# Designing a minibinder for CzcR

The target is the heavy metal resistance protein CzcR from Hyphomicrobiales.

Target sequence: MQPDVELAALRARNAWLEERVAFLDRVLVAALALPLEWRLTVNEARLVSALYGRSECTKDQLMAALYRNDGRDEPMEKIVDVFICKARAKMRPFGANILTRWGHGYSLDGAARAAIDKLNQKVPA

Starting minibinder: GVEEILDRISALKRRLDEVYRLLEGAGGEERARYQRDLDDIEAQVEVLVPELERAMAEIARANQ

Predicted starting complex, target first:
């Protein structure tokens, strides 16, 4: 019996659970409705949905929300800032904003969260 | 609600990342503890799945 069989099994189980949890995250975030009046493009909507799911997101987290494993190079960090800037401009006329957390990333303000909450059914905890 | 479910998912991801980082060099006693952690995480995932399915069904119905 190999001495590291137990460790390998633990690592495999850990990876399997990580994939299960990541799948649940993607499915729920993809099901969220966003206000149509914001006229967000697909990538802008992905970023806003990711911001809704967390109190704030780093740029790395937002890049992960945009990137799909299809064999293409990862997007540059600056592309996140461009999409955030465009989404922010589209949301501001409706009183919703994306806040810059200097040194950390971005978050949604309370009005943006409330608008998304209104469109989505809440399940009691 | 959806926010609460997403917060629970984020917490599970953080716990799994911690286990991943700490398994390197883990001894027998630590491995038993991580086995229990993974058992608890899996149990929480199994509880979360029907709650998530219910939330998604309500979102779909509300959006028509």
């Amino acid at each position: 019996m190999q001495p590291d069989v137990e460790l390998a099994a633990l690592r495999a189980r850990n990876a399997w659970l990580e994939e299960r949890v990541a799948f649940l995250d993607r499915v729920l975030v993809a099901a969220l409705a966003l206000p149509l009046e914001w006229r967000l493009t697909v990538n802008e909507a992905r970023l806003v949905s990711a911001l809704y799911g967390r109190s704030e997101c780093t740029k790395d987290q937002l890049m992960a929300a945009l990137y799909r494993n299809d064999g293409r190079d990862e997007p540059m960090e600056k592309i996140v800032d461009v999409f955030i800037c465009k989404a922010r401009a589209k949301m501001r006329p409706f009183g919703a904003n994306i806040l810059t957390r200097w040194g950390h990333g971005y978050s949604l303000d309370g009005a943006a969260r409330a608008a998304i909450d209104k469109l989505n059914q809440k399940v009691p905890a | 609600g959806v926010e609460e479910i997403l917060d629970r998912i984020s917490a599970l991801k953080r716990r799994l990342d911690e286990v991943y980082r700490l398994l390197e060099g883990a001894g027998g006693e630590e491995r038993a503890r991580y086995q229990r952690d993974l058992d608890d995480i899996e149990a929480q995932v199994e509880v979360l799945v029907p709650e998530l399915e219910r939330a998604m069904a309500e979102i779909a119905r509300a959006n028509q």

Every structure and outcome here is a computational prediction, and none comes from an assay.

## Q35F

We begin on the binder's second helix, where Gln35 rests against the target's Leu10. Swapping it for phenylalanine is predicted to be neutral. The ring keeps Leu10 and also reaches the target's Glu6, but the extra surface seems to add little. The starting design remains the running best.

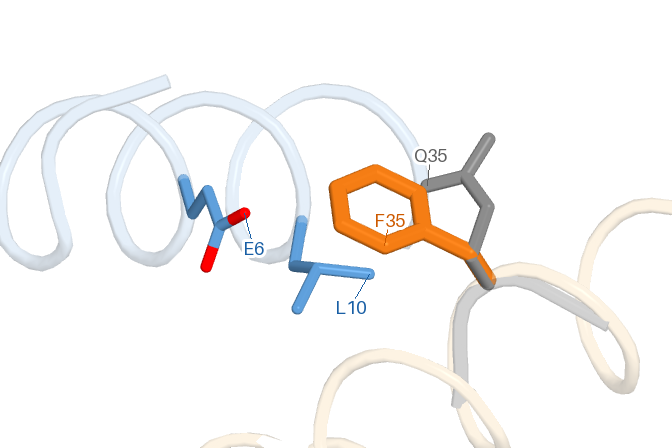
Q35F beside the target's Glu6 and Leu10, with the old binder laid onto the new pose; close-ups show the old side chain in gray, the new in orange and target residues in blue. Only one of the repeated predictions is pictured each time, with dashes for its possible hydrogen bonds; some don't hold up in repeat predictions, and the text doesn't count them.

## E4Q

On the first helix, the binder's Glu4 only grazes the target's Ala125. Removing its charge leaves predicted binding about the same. Gln4 finds no lasting partner, as we might expect at the fringe of an interface, and we keep the glutamate.

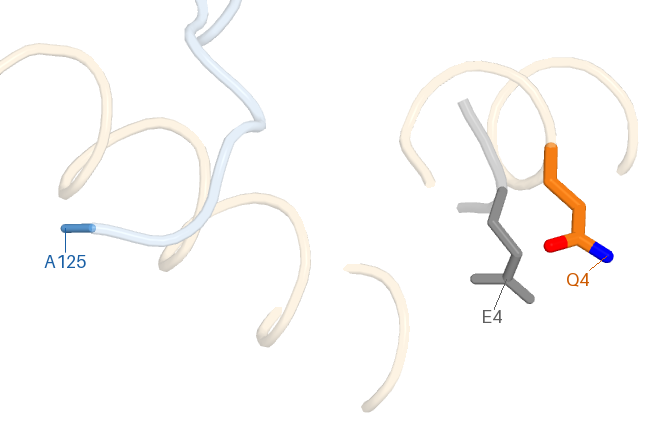
E4Q near the target's Ala125.

## L23Q + L52F + A62P

Now three mutations come together. The binder's Leu23 sits against the target's Leu7, Leu10 and Arg11, its Leu52 against the target's Leu24 and Leu28, and its Ala62 brushes the target's Gln121.

This variant is predicted to bind far worse and is dropped, with no reliable binding arrangement to inspect. A polar group among leucines, a bulkier ring and a proline in a helix could each do harm, and we cannot separate them.

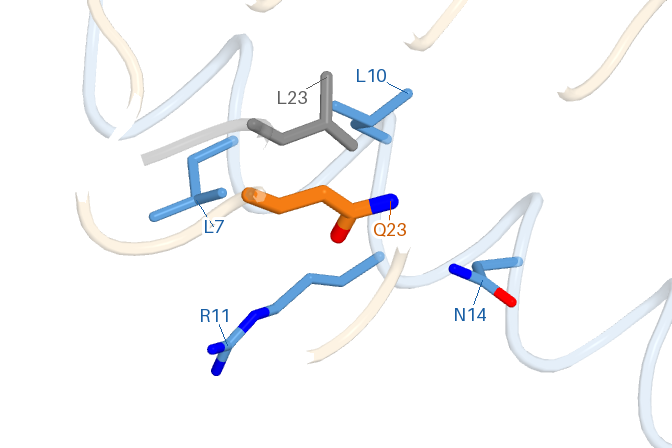
L23Q with the target's Leu7, Leu10, Arg11 and Asn14.

## E3R

The binder's Glu3 makes only glancing contact with the target's Tyr52. Reversing its charge is predicted to be beneficial, and E3R enters the running best.

Arg3 now lies against Tyr52, as does the binder's Leu6. The long arginine side chain may suit the face of that aromatic ring, apparently enough to outweigh having the target's positive Arg113 nearby.

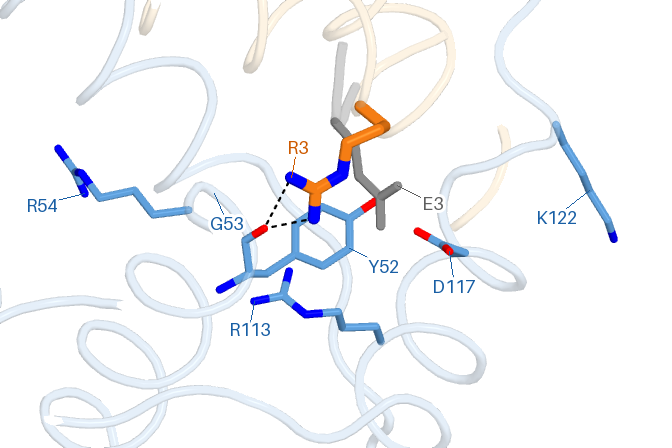
E3R with the target's Tyr52, Arg113 and Asp117.

## L38M

The binder's Leu38 nestles among the target's Arg13, Asn14 and Leu17. With methionine there, predicted binding is essentially unchanged. Met38 meets the same residues, which suggests that either hydrophobic side chain can fill this space. Leucine stays.

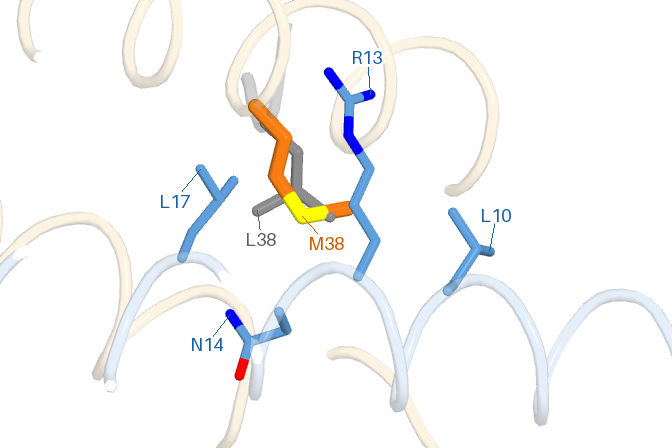
L38M among the target's Leu10, Arg13, Asn14 and Leu17.

## Y20S

What about trimming the binder's Tyr20, which skims the target's Asn14 and Glu18? The mutation to serine is predicted to be neutral. Ser20 is just as loosely engaged, so the ring probably contributes little to the interface. The running best is unchanged.

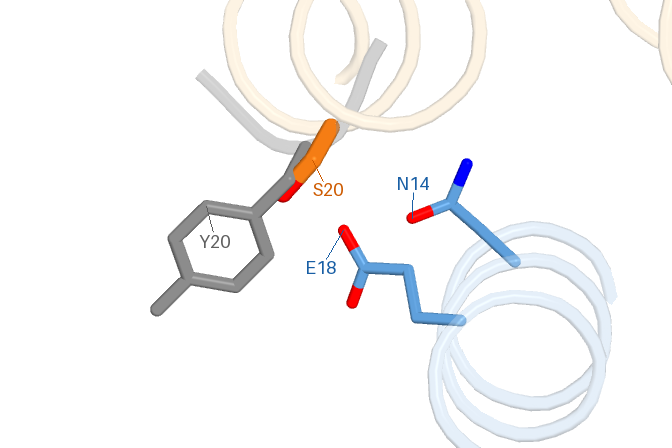
Y20S near the target's Asn14 and Glu18.

## R3F

We return to the binder's Arg3, lying against the target's Tyr52 and close to its Arg113, and substitute phenylalanine. The predicted effect is negative, so arginine stays.

Phe3 still touches Tyr52 and removes the pairing of like charges, so the contacts alone do not explain the loss. Since arginine outperforms both glutamate and phenylalanine, its positive charge or flexible reach may matter.

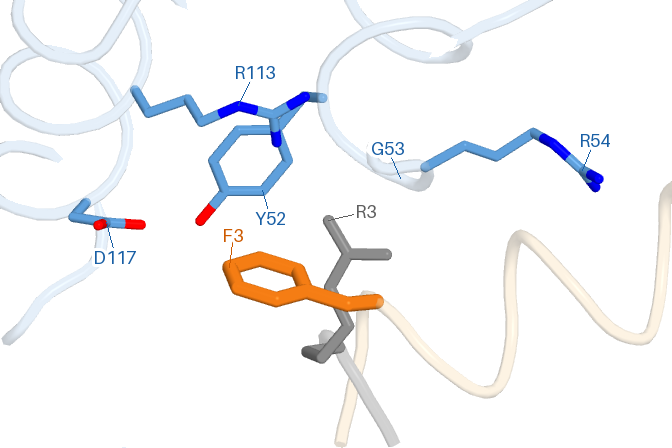
R3F with the target's Tyr52, Arg113 and Asp117.

## R3M + Q35T + L38K

This variant replaces the binder's Arg3 by the target's Tyr52, its Gln35 on the target's Leu10, and its Leu38 among the target's Arg13, Asn14 and Leu17.

Predicted binding is much weaker, the complex cannot be modelled with confidence, and we discard the set. Lysine would bring a positive charge next to Arg13, and threonine is a poor helix former, but losing Arg3 could also contribute.

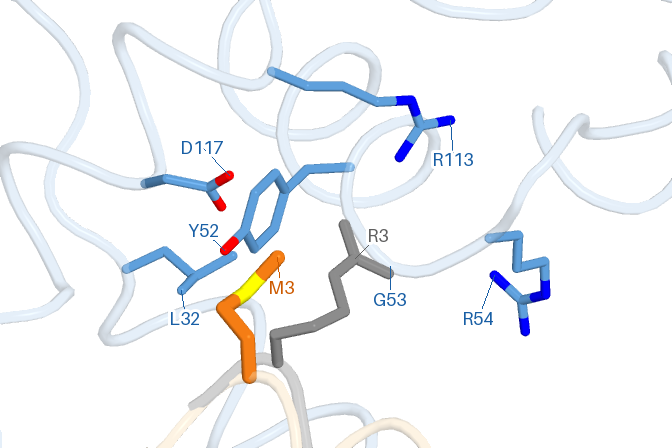
R3M near the target's Tyr52, Arg113 and Asp117, with the variant laid onto the earlier design's pose.

## L6F

The binder's Leu6 contacts the target's Leu28, Tyr52 and Gly53. Enlarging it to phenylalanine is predicted to stabilize the complex, and we carry L6F forward.

The ring holds those partners and extends to the target's Val29 and Leu32. It probably fills a hydrophobic hollow that leucine only partly occupies, with glycine's lack of a side chain leaving room.

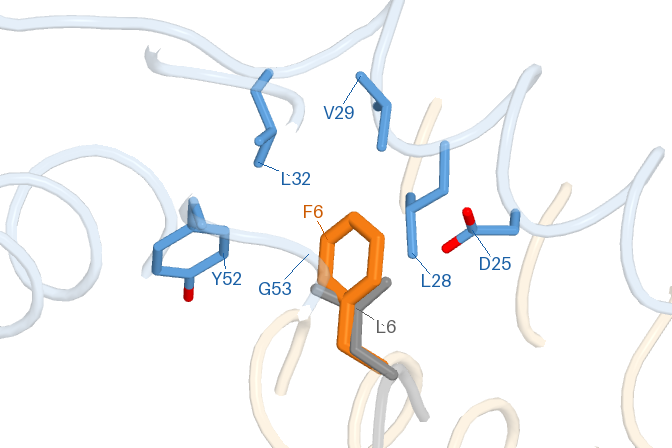
L6F among the target's Leu28, Val29, Leu32, Tyr52 and Gly53.

## L16W

Next, the binder's Leu16 becomes tryptophan. The leucine lies against the target's Leu17, Glu18 and Val21, and has a backbone hydrogen bond with the target's Asn14.

The variant is predicted to bind far worse, and no trustworthy placement emerges. A likely reading is that the large indole cannot fit where the helices meet so closely. We keep leucine.

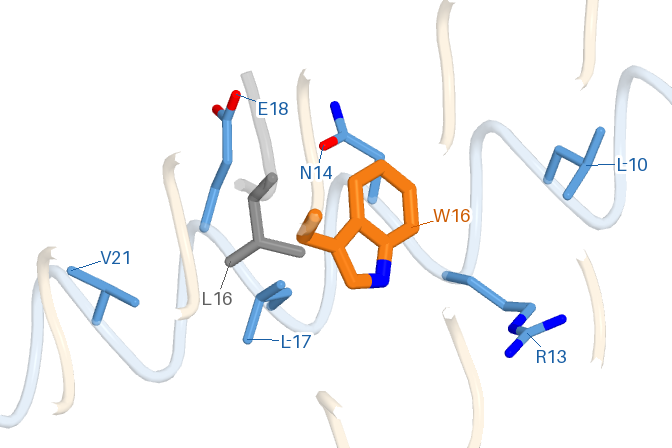
L16W with the target's Asn14, Leu17, Glu18 and Val21.

## V2F + D17K + V19K

The binder's Val2 touches the target's Leu28 and Asn120, while its Asp17 and Val19 only graze the target's Glu18 and Asn14, respectively. Together, the three mutations are predicted to be strongly deleterious, and none is kept.

Phe2 reaches the target's Leu28, Ala31 and Leu32, both lysines stay peripheral, and the binder's Leu16 loses the target's Val21. The new ring may disturb how the helix sits, though no single mutation can be blamed.

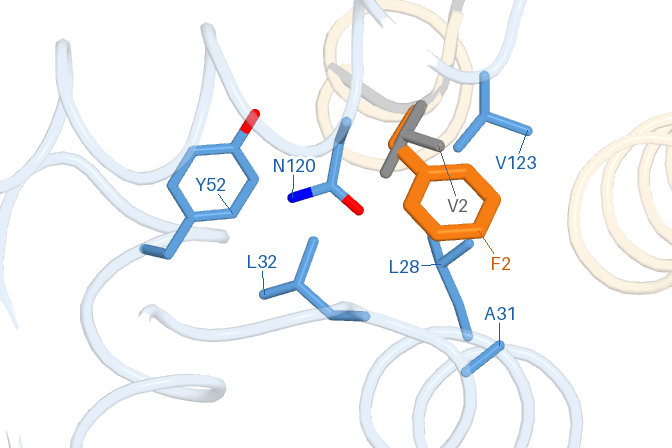
V2F with the target's Leu28, Ala31, Leu32 and Asn120.

## V2I + F6M + L38I

Here are three exchanges among hydrophobic binder residues. Val2 contacts the target's Leu28 and Asn120, Phe6 occupies the hollow between its Leu28 and Tyr52, and Leu38 meets its Arg13, Asn14 and Leu17.

The predicted effect is strongly negative, so the running best stands. Ile2 touches the target's Leu28, Leu32 and Val123, Met6 loses Leu32, and Ile38 gives up Asn14 and Leu17 for Leu10. Side-chain shape seems to matter even when hydrophobic character is preserved.

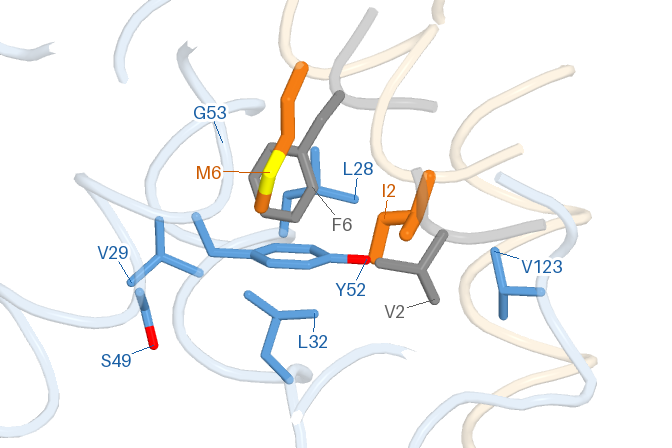
F6M and V2I with the target's Leu28, Val29, Leu32, Tyr52 and Val123.

## F6Y + I9L + L16F

All three mutations lie along the binder's first helix. Phe6 sits in its hollow, Ile9 on the target's Leu24 and Asp25, and Leu16 on the target's Leu17, Glu18 and Val21.

Predicted binding falls sharply, and we reject the variant. The binder shifts: Tyr6 hydrogen-bonds to the target's Asp25 and Leu24 backbone, Leu9 moves to Val21, and Phe16 to Arg13, Asn14 and Leu17. The binder's Val2 and Ile5 both lose the target's Leu28. The new hydrogen bonds apparently cannot make up for the displaced packing.

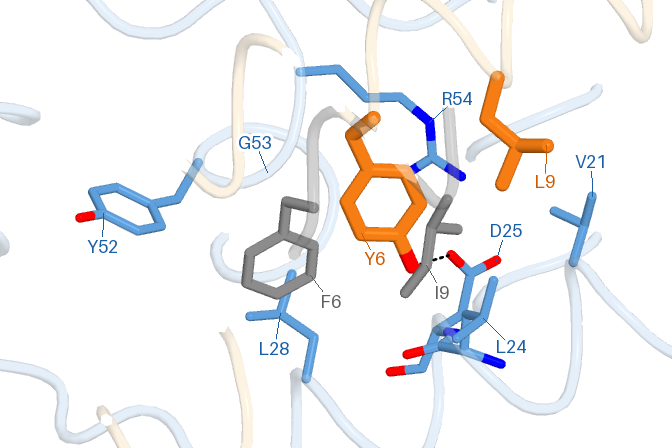
F6Y and I9L with the target's Val21, Leu24, Asp25, Leu28 and Arg54.

## L52T

On the second helix, the binder's Leu52 contacts the target's Leu24 and Leu28. Shrinking it to threonine is predicted to be neutral. Thr52 reaches both leucines, so a compact side chain appears sufficient. The running best keeps Leu52.

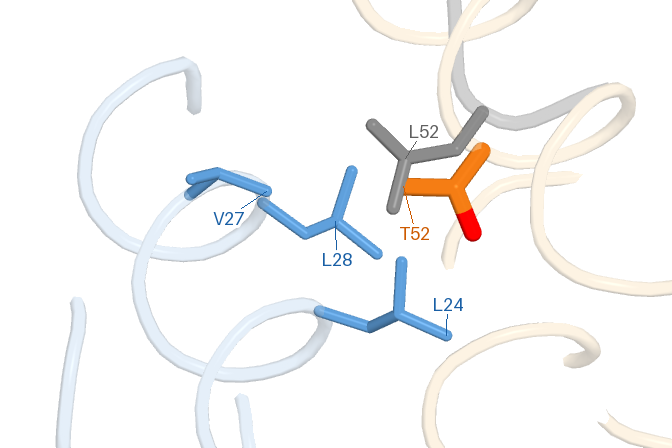
L52T with the target's Leu24, Val27 and Leu28.

## F6M

Now methionine alone replaces the binder's Phe6, which touches the target's Leu28, Val29, Leu32, Tyr52 and Gly53. This variant is predicted to bind worse, and phenylalanine stays.

Met6 reaches all the same residues, so the difference may lie in how well it fills the space. A flat, rigid ring offers broader contact and gives up less freedom on binding.

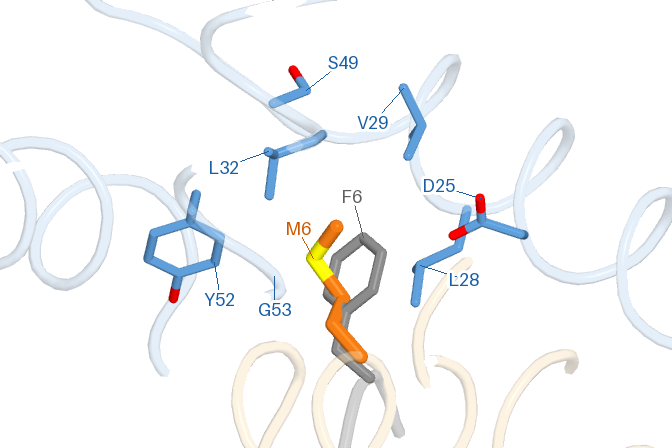
F6M among the target's Leu28, Val29, Leu32, Tyr52 and Gly53.

## L52Y

The binder's Leu52, against the target's Leu24 and Leu28, now becomes tyrosine. The mutation is predicted to destabilize the complex and is not adopted.

The tyrosine retains both leucines and hydrogen-bonds to the Leu24 backbone, but the binder's Val2 loses the target's Leu28 and Asn120. With leucine and threonine both tolerated, the ring probably crowds this spot.

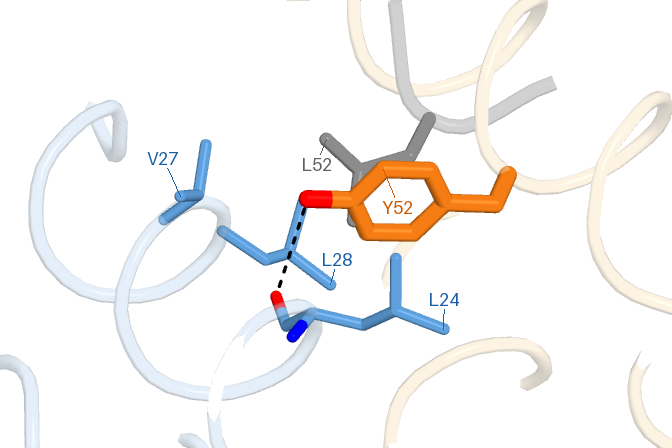
L52Y with the target's Leu24, Val27 and Leu28.

## R8Q + L52T + M56I

The binder's Arg8 has no regular target partner, its Leu52 touches the target's Leu24 and Leu28, and its Met56 touches the target's Val27 and Ala31. With all three replaced, predicted binding is stronger, and this becomes the running best.

Gln8 stays unengaged, Thr52 keeps both leucines, and Ile56 adds Leu28. The binder's Leu48 and Asn63 also pick up the target's Leu24 and Ala33, respectively. The second helix may be settling more snugly. L52T alone is predicted to be neutral, so the gain presumably involves the other mutations, but none can take sole credit.

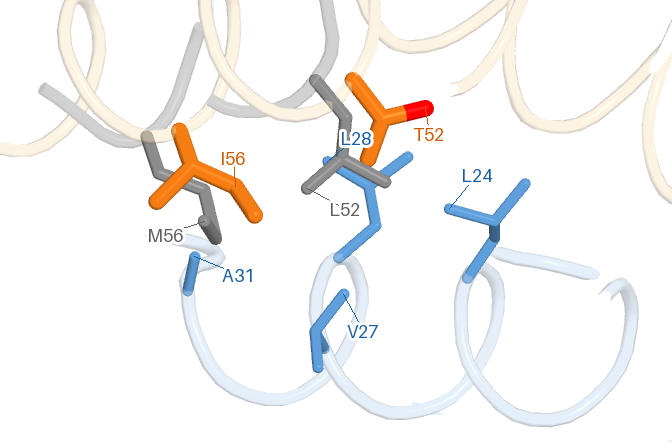
M56I and L52T with the target's Leu24, Val27, Leu28 and Ala31.

## T52L + I56M + I59E

This variant restores the binder's original residues at 52 and 56, where Thr52 and Ile56 cover the target's Leu24, Val27, Leu28 and Ala31. It also puts glutamate in place of the binder's Ile59, which touches the target's Asn120.

It is predicted to bind much worse and is set aside. Met56 retains only Val27, Glu59 hardly reaches Ala31, and the new contacts from the binder's Leu48 and Asn63 vanish. Looser packing and a charge beside a hydrophobic surface may both contribute.

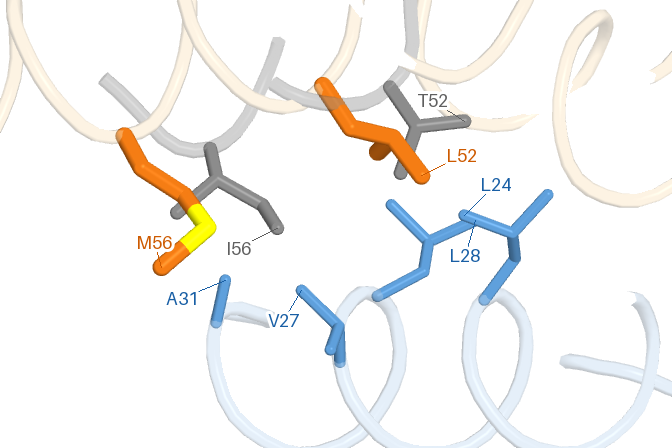
T52L and I56M with the target's Leu24, Val27, Leu28 and Ala31.

## What CzcR wants from a binder

The best design overall carries E3R + L6F + R8Q + L52T + M56I and is predicted to bind far better than the starting design.

Final minibinder: GVREIFDQISALKRRLDEVYRLLEGAGGEERARYQRDLDDIEAQVEVLVPETERAIAEIARANQ

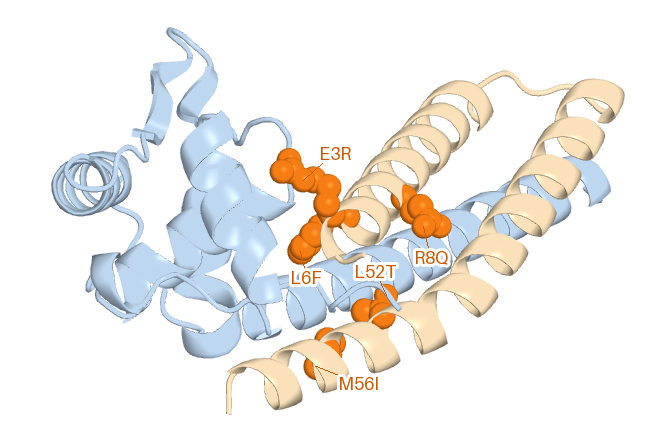
The final complex, with the target in pale blue, the binder in pale orange and side chains that differ from the start as orange spheres.

The predictions favor a hydrophobic face laid along the target's helix from Leu7 to Leu32. On the binder's first helix, they prefer phenylalanine at 6, in the hollow by the target's Leu28 and Tyr52, and arginine at 3, which in the final model forms a salt bridge with the target's Asp117. The binder's Val2, Ile5, Ile9, Leu12, Leu16 and Leu23 complete that face.

On the binder's second helix, leucine or methionine suits 38, and the favored combination has compact Thr52 with Ile56 and Ile59. Salt bridges line the interface, joining the binder's Lys13, Glu24 and Arg31 to the target's Asp25, Arg11 and Glu6, respectively, and the binder's Asp39 and Glu42 to the target's Arg13. Most of these pairs are untested by mutation. Binder positions 4, 20 and 35 tolerate the single substitutions tried.

The predictions argue against tryptophan at binder position 16, tyrosine at 52, methionine at 6 and phenylalanine at 3. New charges at 38 or 59 are also suspect, though they appear only in combinations. Above all, the models favor side chains that fit the available space while leaving the neighboring packing intact.